Interviewer: The target is antibiotic biosynthesis monooxygenase from Alphaproteobacteria.

Target sequence: MPLTLLVLIPAKPGQGDALGEALKGLVAPTRAEAGNISYDAHRSNDNPDLFMMYETWESQAALDSHFQQPHMQAAMARLPELVEGELKLQGFTKIS

Starting minibinder: GSMTKEELSRRFREYMRELLREQRRIFDENPGMSEEELLAVASANLKLVYEEFSDVSGQDGYNIMYSAAMMLGAGVVEYLKERAARQ

In silico complex, binder last:
């Protein structure tokens, strides 16, 4: 079953530009993964240190495979230095 | 299955404490590992999290996986900083 995810990603103060570049770097390689339907990075209009990923995946297995990709492994080395606190994730079912 | 969110949070934190300790032990016992190899260990540990929490689904399951990835990755970063400081 397809999965829709909204992931809110707060940058550490002053790290918004760096976090934005890191997230943009994940877009093309993630969209090339088997089982990715969409992967879109957004920056908040009201808070330049807040980002949102809108992701859709064909299955839970596709998302699990995503965590094993080289671009995600590289992100594990970079994002902890850029992110303030915890990511906030919400799952959705498409109703249209 | 029908755990409270508080019980699930405690279960996750207890599991991650042990897993992060084991990850660090592997790093300490294998001082020649490259950054790529260290991240591969973290990725293998993320598979263990997936298997350990396979009974948890939906938003809680996704939160666990993203949180675990960040914690395991932070462990790699901390080790690399400590190693660089000793050189």
């Amino acid at each position: 079953m397809p999965l829709t995810l909204l992931v809110l990603i707060p940058a550490k103060p002053g790290q918004g530009d760096a976090l934005g570049e890191a997230l943009k770097g994940l877009v093309a390689p993630t969209r090339a993964e088997a089982g990715n339907i969409s992967y879109d990075a957004h920056r908040s209009n009201d808070n330049p240190d807040l980002f949102m990923m809108y992701e859709t995946w064909e299955s839970q297995a596709a998302l699990d495979s995503h965590f094993q990709q080289p671009h995600m492994q590289a992100a594990m080395a970079r994002l902890p230095e850029l992110v303030e606190g915890e990511l906030k994730l919400q799952g959705f079912t498409k109703i249209s | 299955g029908s755990m409270t969110k508080e019980e699930l949070s405690r279960r996750f934190r207890e599991y991650m404490r042990e897993l992060l300790r084991e990850q660090r032990r592997i790093f300490d016992e294998n001082p020649g590992m490259s950054e790529e190899e260290l991240l591969a260990v973290a990725s293998a540990n993320l598979k263990l999290v997936y298997e350990e929490f396979s009974d948890v689904s939906g938003q809680d399951g996704y939160n666990i996986m993203y949180s675990a990835a960040m914690m395991l990755g932070a462990g790699v970063v901390e080790y690399l900083k400590e190693r660089a400081a000793r050189q």

The structures and binding outcomes here are all predictions, with no laboratory measurements behind them.

What does Y50R, in the binder's second helix, do?

Designer: Predicted binding is far stronger. The starting design has no reliable placement on the target, whereas this mutant docks with R50 lying against the target's D64 and forming a salt bridge. Tyrosine cannot offer that positive charge, which probably helps fix the binder's position. This mutant becomes the current lead.

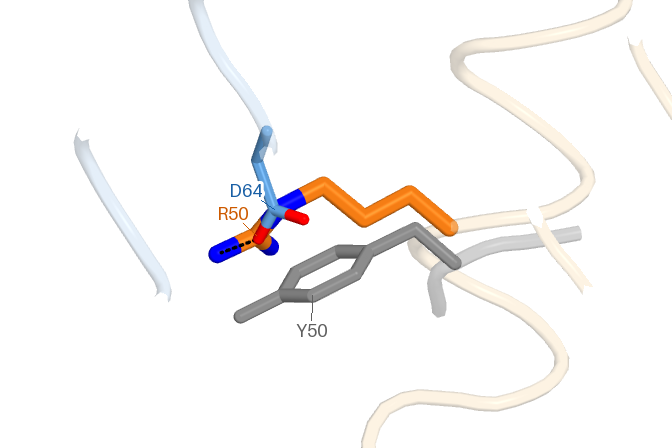
Y50R, with the binder's old side chain in gray, its new one in orange and the target's D64 in blue. Each close-up shows one of several predicted models, with close polar atoms joined by dashes; some don't hold up in repeat predictions, and the text doesn't count them.

Interviewer: And K47Q, one turn back along that helix?

Designer: Predicted affinity falls. Lysine rests against the target's Q68, while glutamine only grazes it, and the binder's L39 loses contact with target M76. Lysine's longer reach may be what matters, so K47 stays.

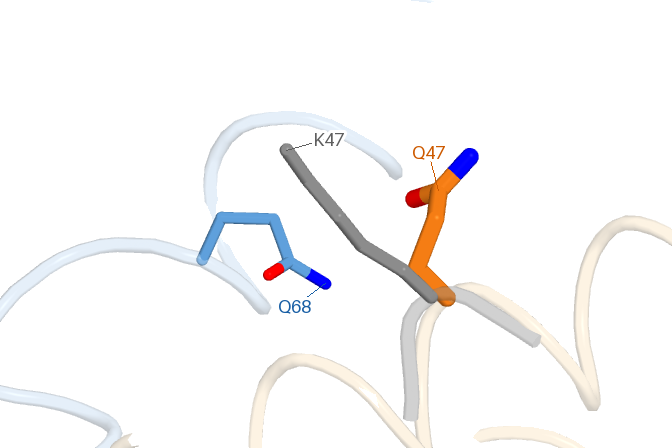
K47Q beside the target's Q68.

Interviewer: What about A74G, in the third helix?

Designer: That is expected to hurt. Alanine's methyl group sits against the target's P80, and glycine only skims M76, A77 and P80 there. Removing the methyl probably loosens the fit, and glycine also tends to destabilize helices.

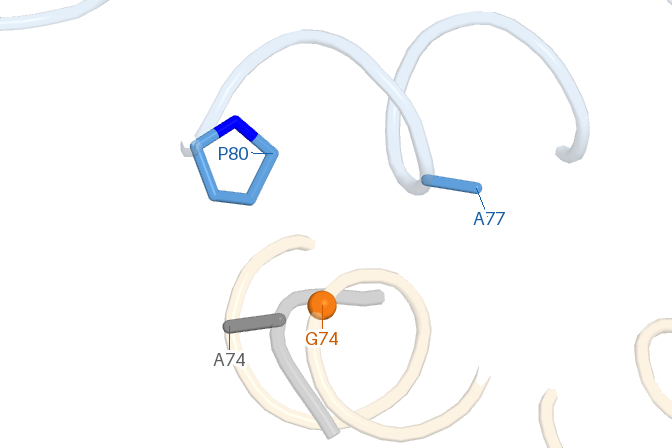
A74G with target residues A77 and P80.

Interviewer: How does A74L fare at the same position?

Designer: Predicted binding is far weaker. With leucine replacing the alanine next to target P80, the binder has no dependable docked position. That leaves no new contacts to interpret, but the branched side chain may be too bulky for the space.

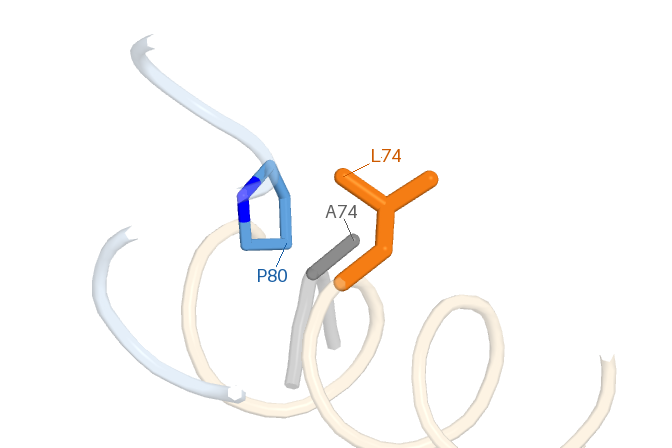
A74L next to the target's P80.

Interviewer: What happens with N63R, also in the third helix?

Designer: Predicted affinity rises. Asparagine already touches L89, on a target strand; arginine keeps that contact and adds a hydrogen bond to the L89 backbone. Its length and hydrogen-bond donors plausibly suit an exposed backbone carbonyl. The binder's S57 and G58 also pick up contacts with target Q60. N63R joins Y50R in the current lead.

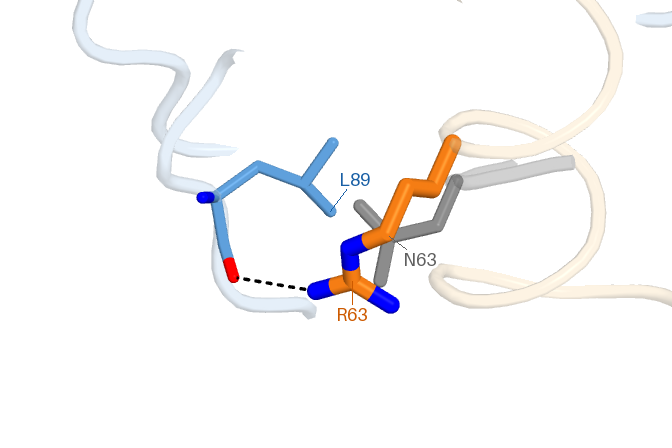
N63R alongside the target's L89.

Interviewer: On that background, what does A74W do?

Designer: It is expected to hurt badly. Tryptophan still meets the target's P80, as alanine does, and the binder's S43 even gains a hydrogen bond to target Q73, so the contacts don't explain the drop. Together with glycine and leucine, it suggests that a single methyl group fits this spot best.

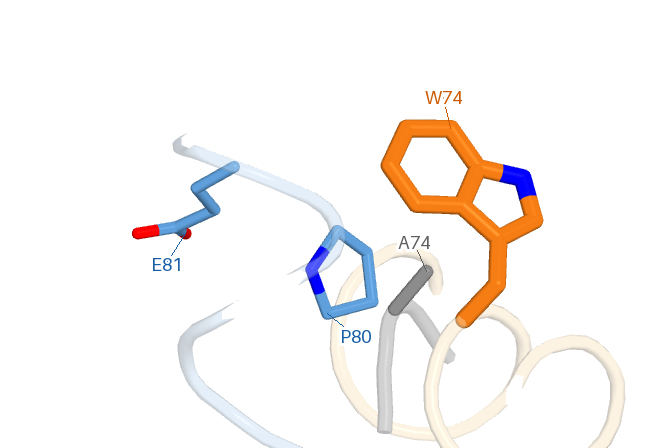
A74W with the target's P80 and E81.

Interviewer: And Y66I, in the middle of the third helix?

Designer: This mutant has weaker predicted binding. Tyrosine spans the target's F67 and L87, but isoleucine reaches only F67. The binder's Y62 also stops leaning on target E55. Isoleucine is hydrophobic, yet apparently too short to cover the same surface as the ring.

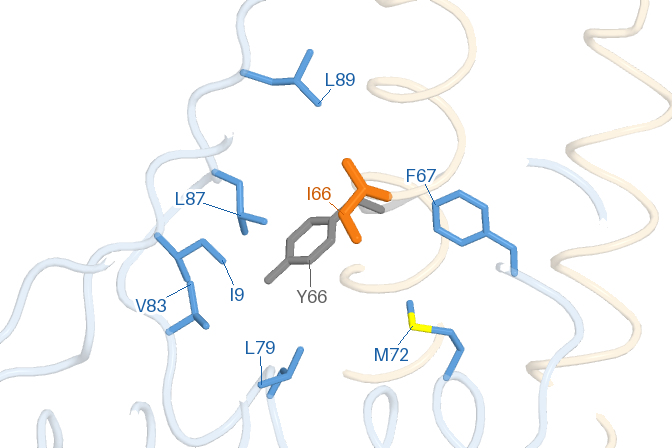
Y66I among target residues including F67, L79, L87 and L89.

Interviewer: What about Q59F, near the start of that helix?

Designer: Predicted affinity drops. Glutamine hydrogen-bonds to the backbone of target G91. Phenylalanine lies against the target's L3, L5 and G91 but cannot make that bond, and the binder's R63 loses its packing against target L89. The added hydrophobic contact seems not to repay those losses.

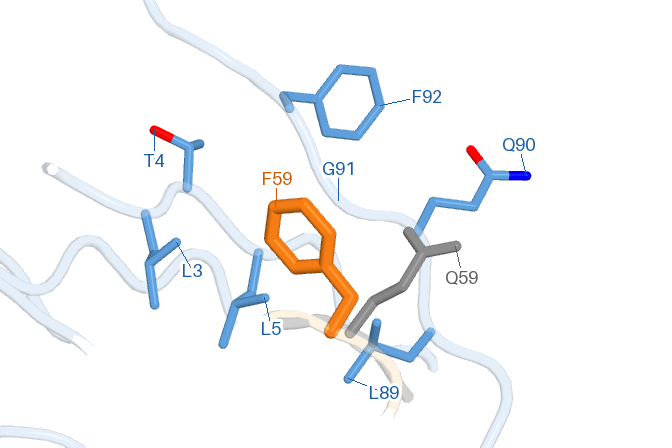
Q59F with target residues including L3, L5, L89 and G91.

Interviewer: How does M65F, on the same helix, come out?

Designer: Binding is predicted to be much weaker. Methionine rests on the target's F67, while the mutant cannot be placed with any confidence. A broad, rigid ring may not fit where a flexible chain does.

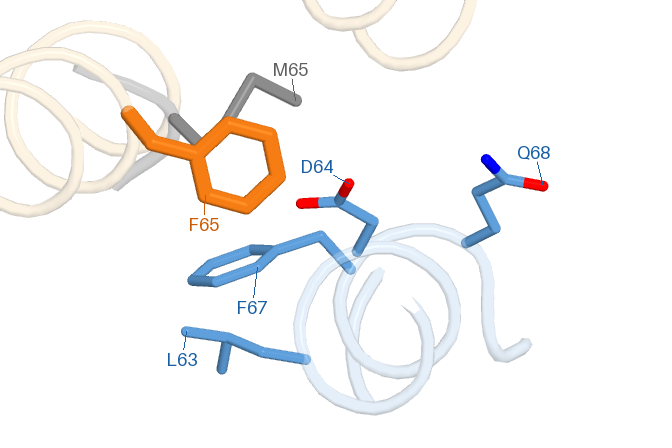
M65F near the target's L63, D64, F67 and Q68.

Interviewer: Back in the second helix, what does L46Y do?

Designer: Predicted affinity falls sharply. Leucine only brushes the target's F67, Q68 and M76. Tyrosine presses more closely on F67 and Q68, but the binder shifts, separating its L39 from target A77 and its K47 from target Q68. The larger residue probably gains local contact at the expense of the overall fit.

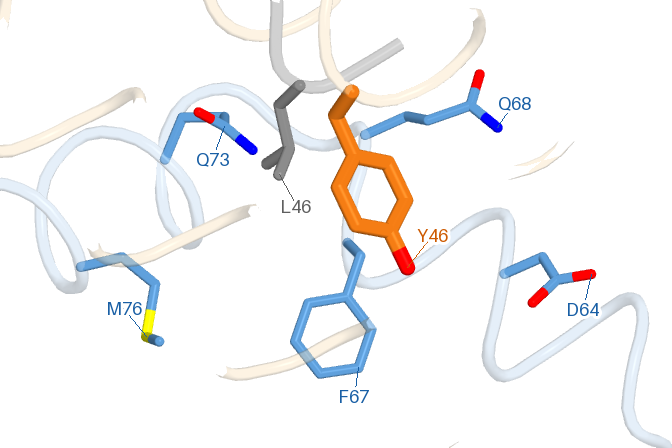
L46Y with target residues including F67, Q68 and M76.

Interviewer: And Q59E?

Designer: Predicted binding is about the same. Glutamate preserves glutamine's hydrogen bond to the backbone of target G91 and also touches the neighboring L89 and Q90. The negative charge appears tolerable while that bond survives. The current lead keeps Q59.

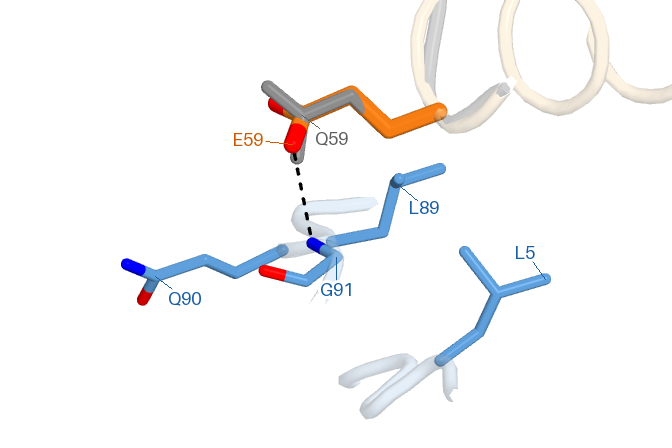
Q59E beside the target's L5, L89, Q90 and G91.

Interviewer: What is the effect of Y62L, in the third helix?

Designer: The change is expected to hurt. Tyrosine contacts the target's L5, V7, L63, F67 and L89 and hydrogen-bonds to its E55. Leucine retains only L5, L63 and L89. The binder's Y66 picks up V7 and E55, but its S57 and G58 lose hold of target Q60. In this design, the rearrangement seems an incomplete substitute.

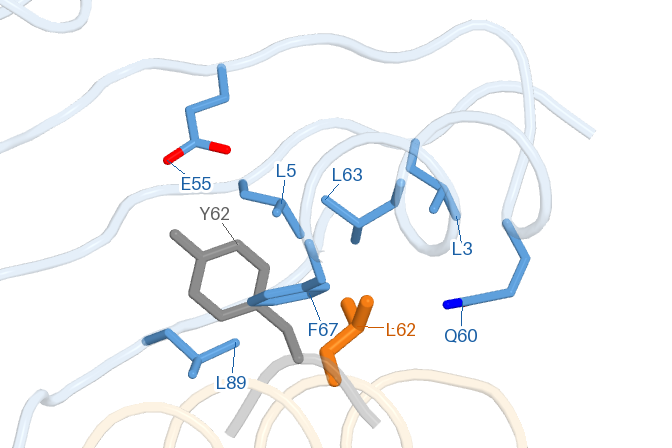
Y62L among target residues including L5, E55, L63, F67 and L89.

Interviewer: Further along that helix, what about A69K?

Designer: There is a large fall in predicted affinity. Alanine sits against the target's M76, and with lysine no convincing complex emerges. The target surface here is largely hydrophobic, so burying a charge is a likely cost.

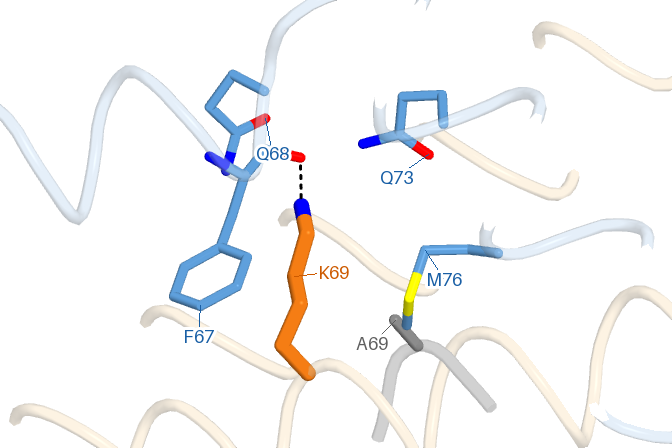
A69K with the target's F67, Q68, Q73 and M76.

Interviewer: And A69G?

Designer: Predicted binding is again far weaker. Glycine keeps only a trace of alanine's contact with target M76, and the binder's L39 and K47 come away from target A77 and Q68. The position seems to need a nonpolar side chain, and extra backbone flexibility may add to the penalty.

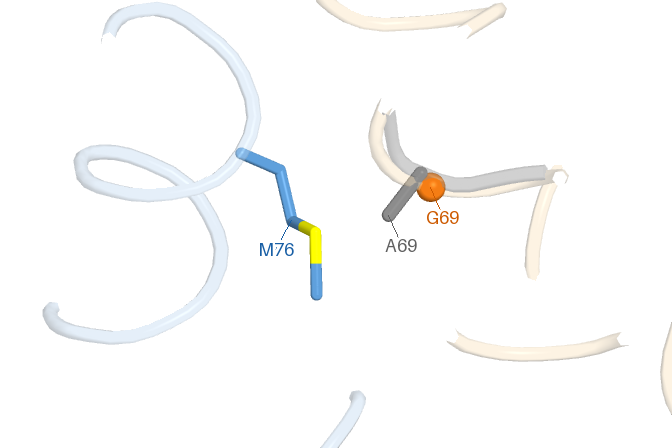
A69G opposite the target's M76.

Interviewer: How does Q59N compare with the current lead?

Designer: Predicted affinity is essentially unchanged. The shorter asparagine no longer nestles against target G91 but still hydrogen-bonds to its backbone. Glutamine, glutamate and asparagine all make that bond and fare alike, while phenylalanine lacks it and fares worse, which suggests the bond is what counts. Q59 stays.

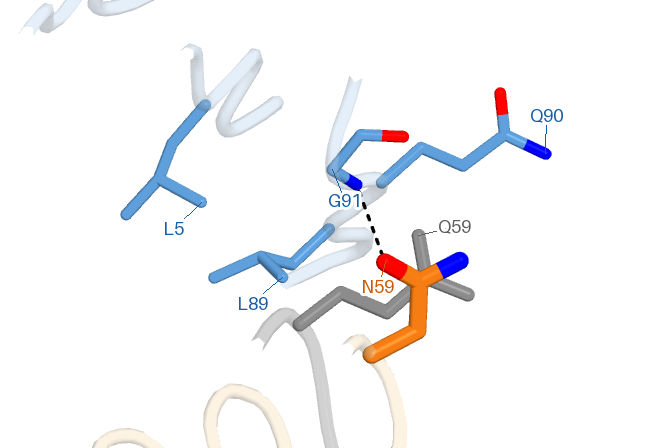
Q59N near the target's L5, L89, Q90 and G91.

Interviewer: What does A69F do?

Designer: It is expected to help. Where alanine reaches only target M76, phenylalanine settles among F67, M72, A75, M76 and L79 on the target's helices. The binder's L39 and A42 also gain contact with M76, although its S57 and G58 let go of target Q60. The ring appears to fill a hydrophobic pocket, which would also account for the results with glycine and lysine. The current lead now carries Y50R, N63R and A69F.

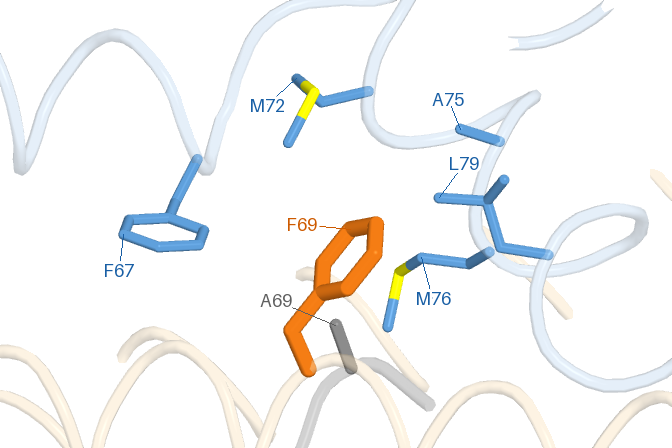
A69F among the target's F67, M72, A75, M76 and L79.

Interviewer: With those in place, what about M65I?

Designer: Predicted binding holds about level. Isoleucine rests against the target's F67 just as methionine does, and the binder's Y66 gains a contact with target L63. Either aliphatic side chain seems adequate, unlike phenylalanine in the earlier background. The current lead retains M65.

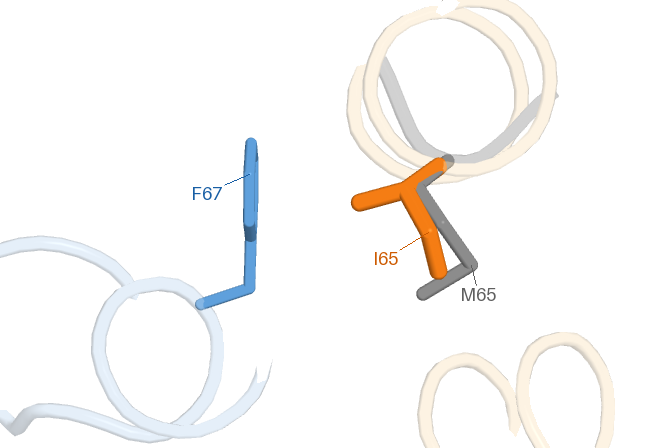
M65I beside the target's F67.

Interviewer: And Y62S?

Designer: Predicted affinity hardly moves. Serine keeps the target's L5 and L89 but gives up its L3, Q60 and L63. That is surprising after Y62L, but the background differs: in the current lead, the binder's Y66 holds the hydrogen bond to target E55, so Y62 may matter less. Because both the substitution and the background differ, that remains an inference. The change is not carried forward.

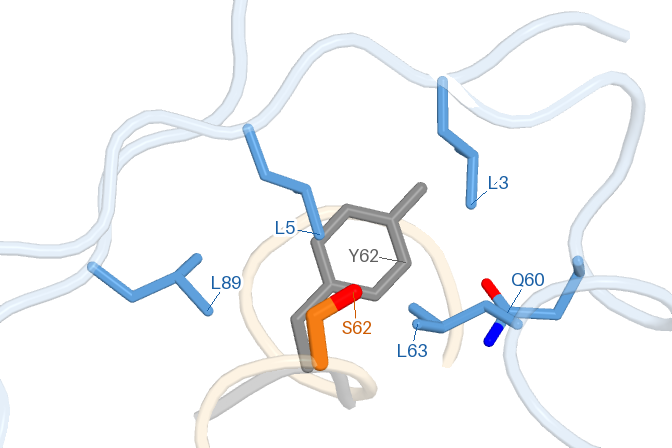
Y62S with the target's L3, L5, Q60, L63 and L89.

Interviewer: Which design comes out best overall?

Designer: The one combining Y50R, N63R and A69F. Its predicted binding is far stronger than that of the starting design, and its interface is modelled with confidence.

Its sequence: GSMTKEELSRRFREYMRELLREQRRIFDENPGMSEEELLAVASANLKLVREEFSDVSGQDGYRIMYSAFMMLGAGVVEYLKERAARQ

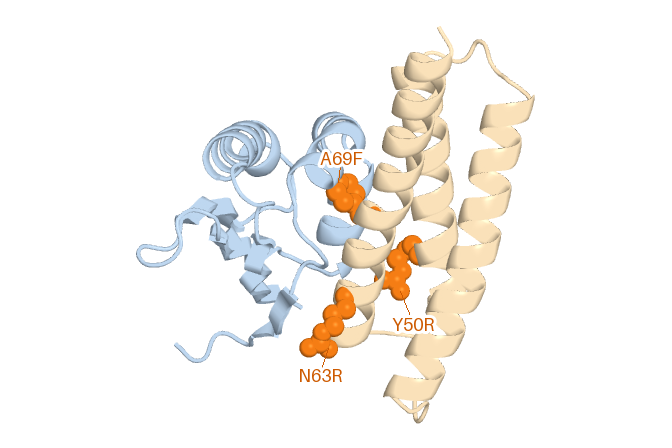
The whole final complex, with the target in pale blue, the binder in pale orange and the side chains changed by Y50R, N63R and A69F as orange spheres.

Interviewer: So what does this target want from a binder?

Designer: The predictions favor a hydrophobic center supplied mainly by the binder's third helix. Phenylalanine at 69 fills the space around target F67, M76 and L79. Tyrosine at 66 covers target F67 and L87 while hydrogen-bonding to E55. Position 65 suits methionine or isoleucine, and 74 suits alanine against target P80. The binder's L39, M70 and V77 extend this surface, though no mutant tests them.

Around that center, they favor polar side chains that can reach a partner: arginine at 50 for target D64, lysine at 47 for target Q68, arginine at 63 beside target L89, and a residue at 59 that can hydrogen-bond to the target's G91 backbone. Salt bridges from binder E35 and K81 to target R78 and E81, respectively, are modelled but likewise untested. Binder position 62 accepts serine with F69 present, although leucine there is expected to hurt in the earlier design.

The predictions argue against glycine at binder positions 69 or 74, lysine at 69, and trading the ring at 66 for isoleucine. They also discourage bulk at 74, tyrosine at 46 and phenylalanine at 59 or 65. An added ring appears to pay off only where the target has a hydrophobic pocket to receive it.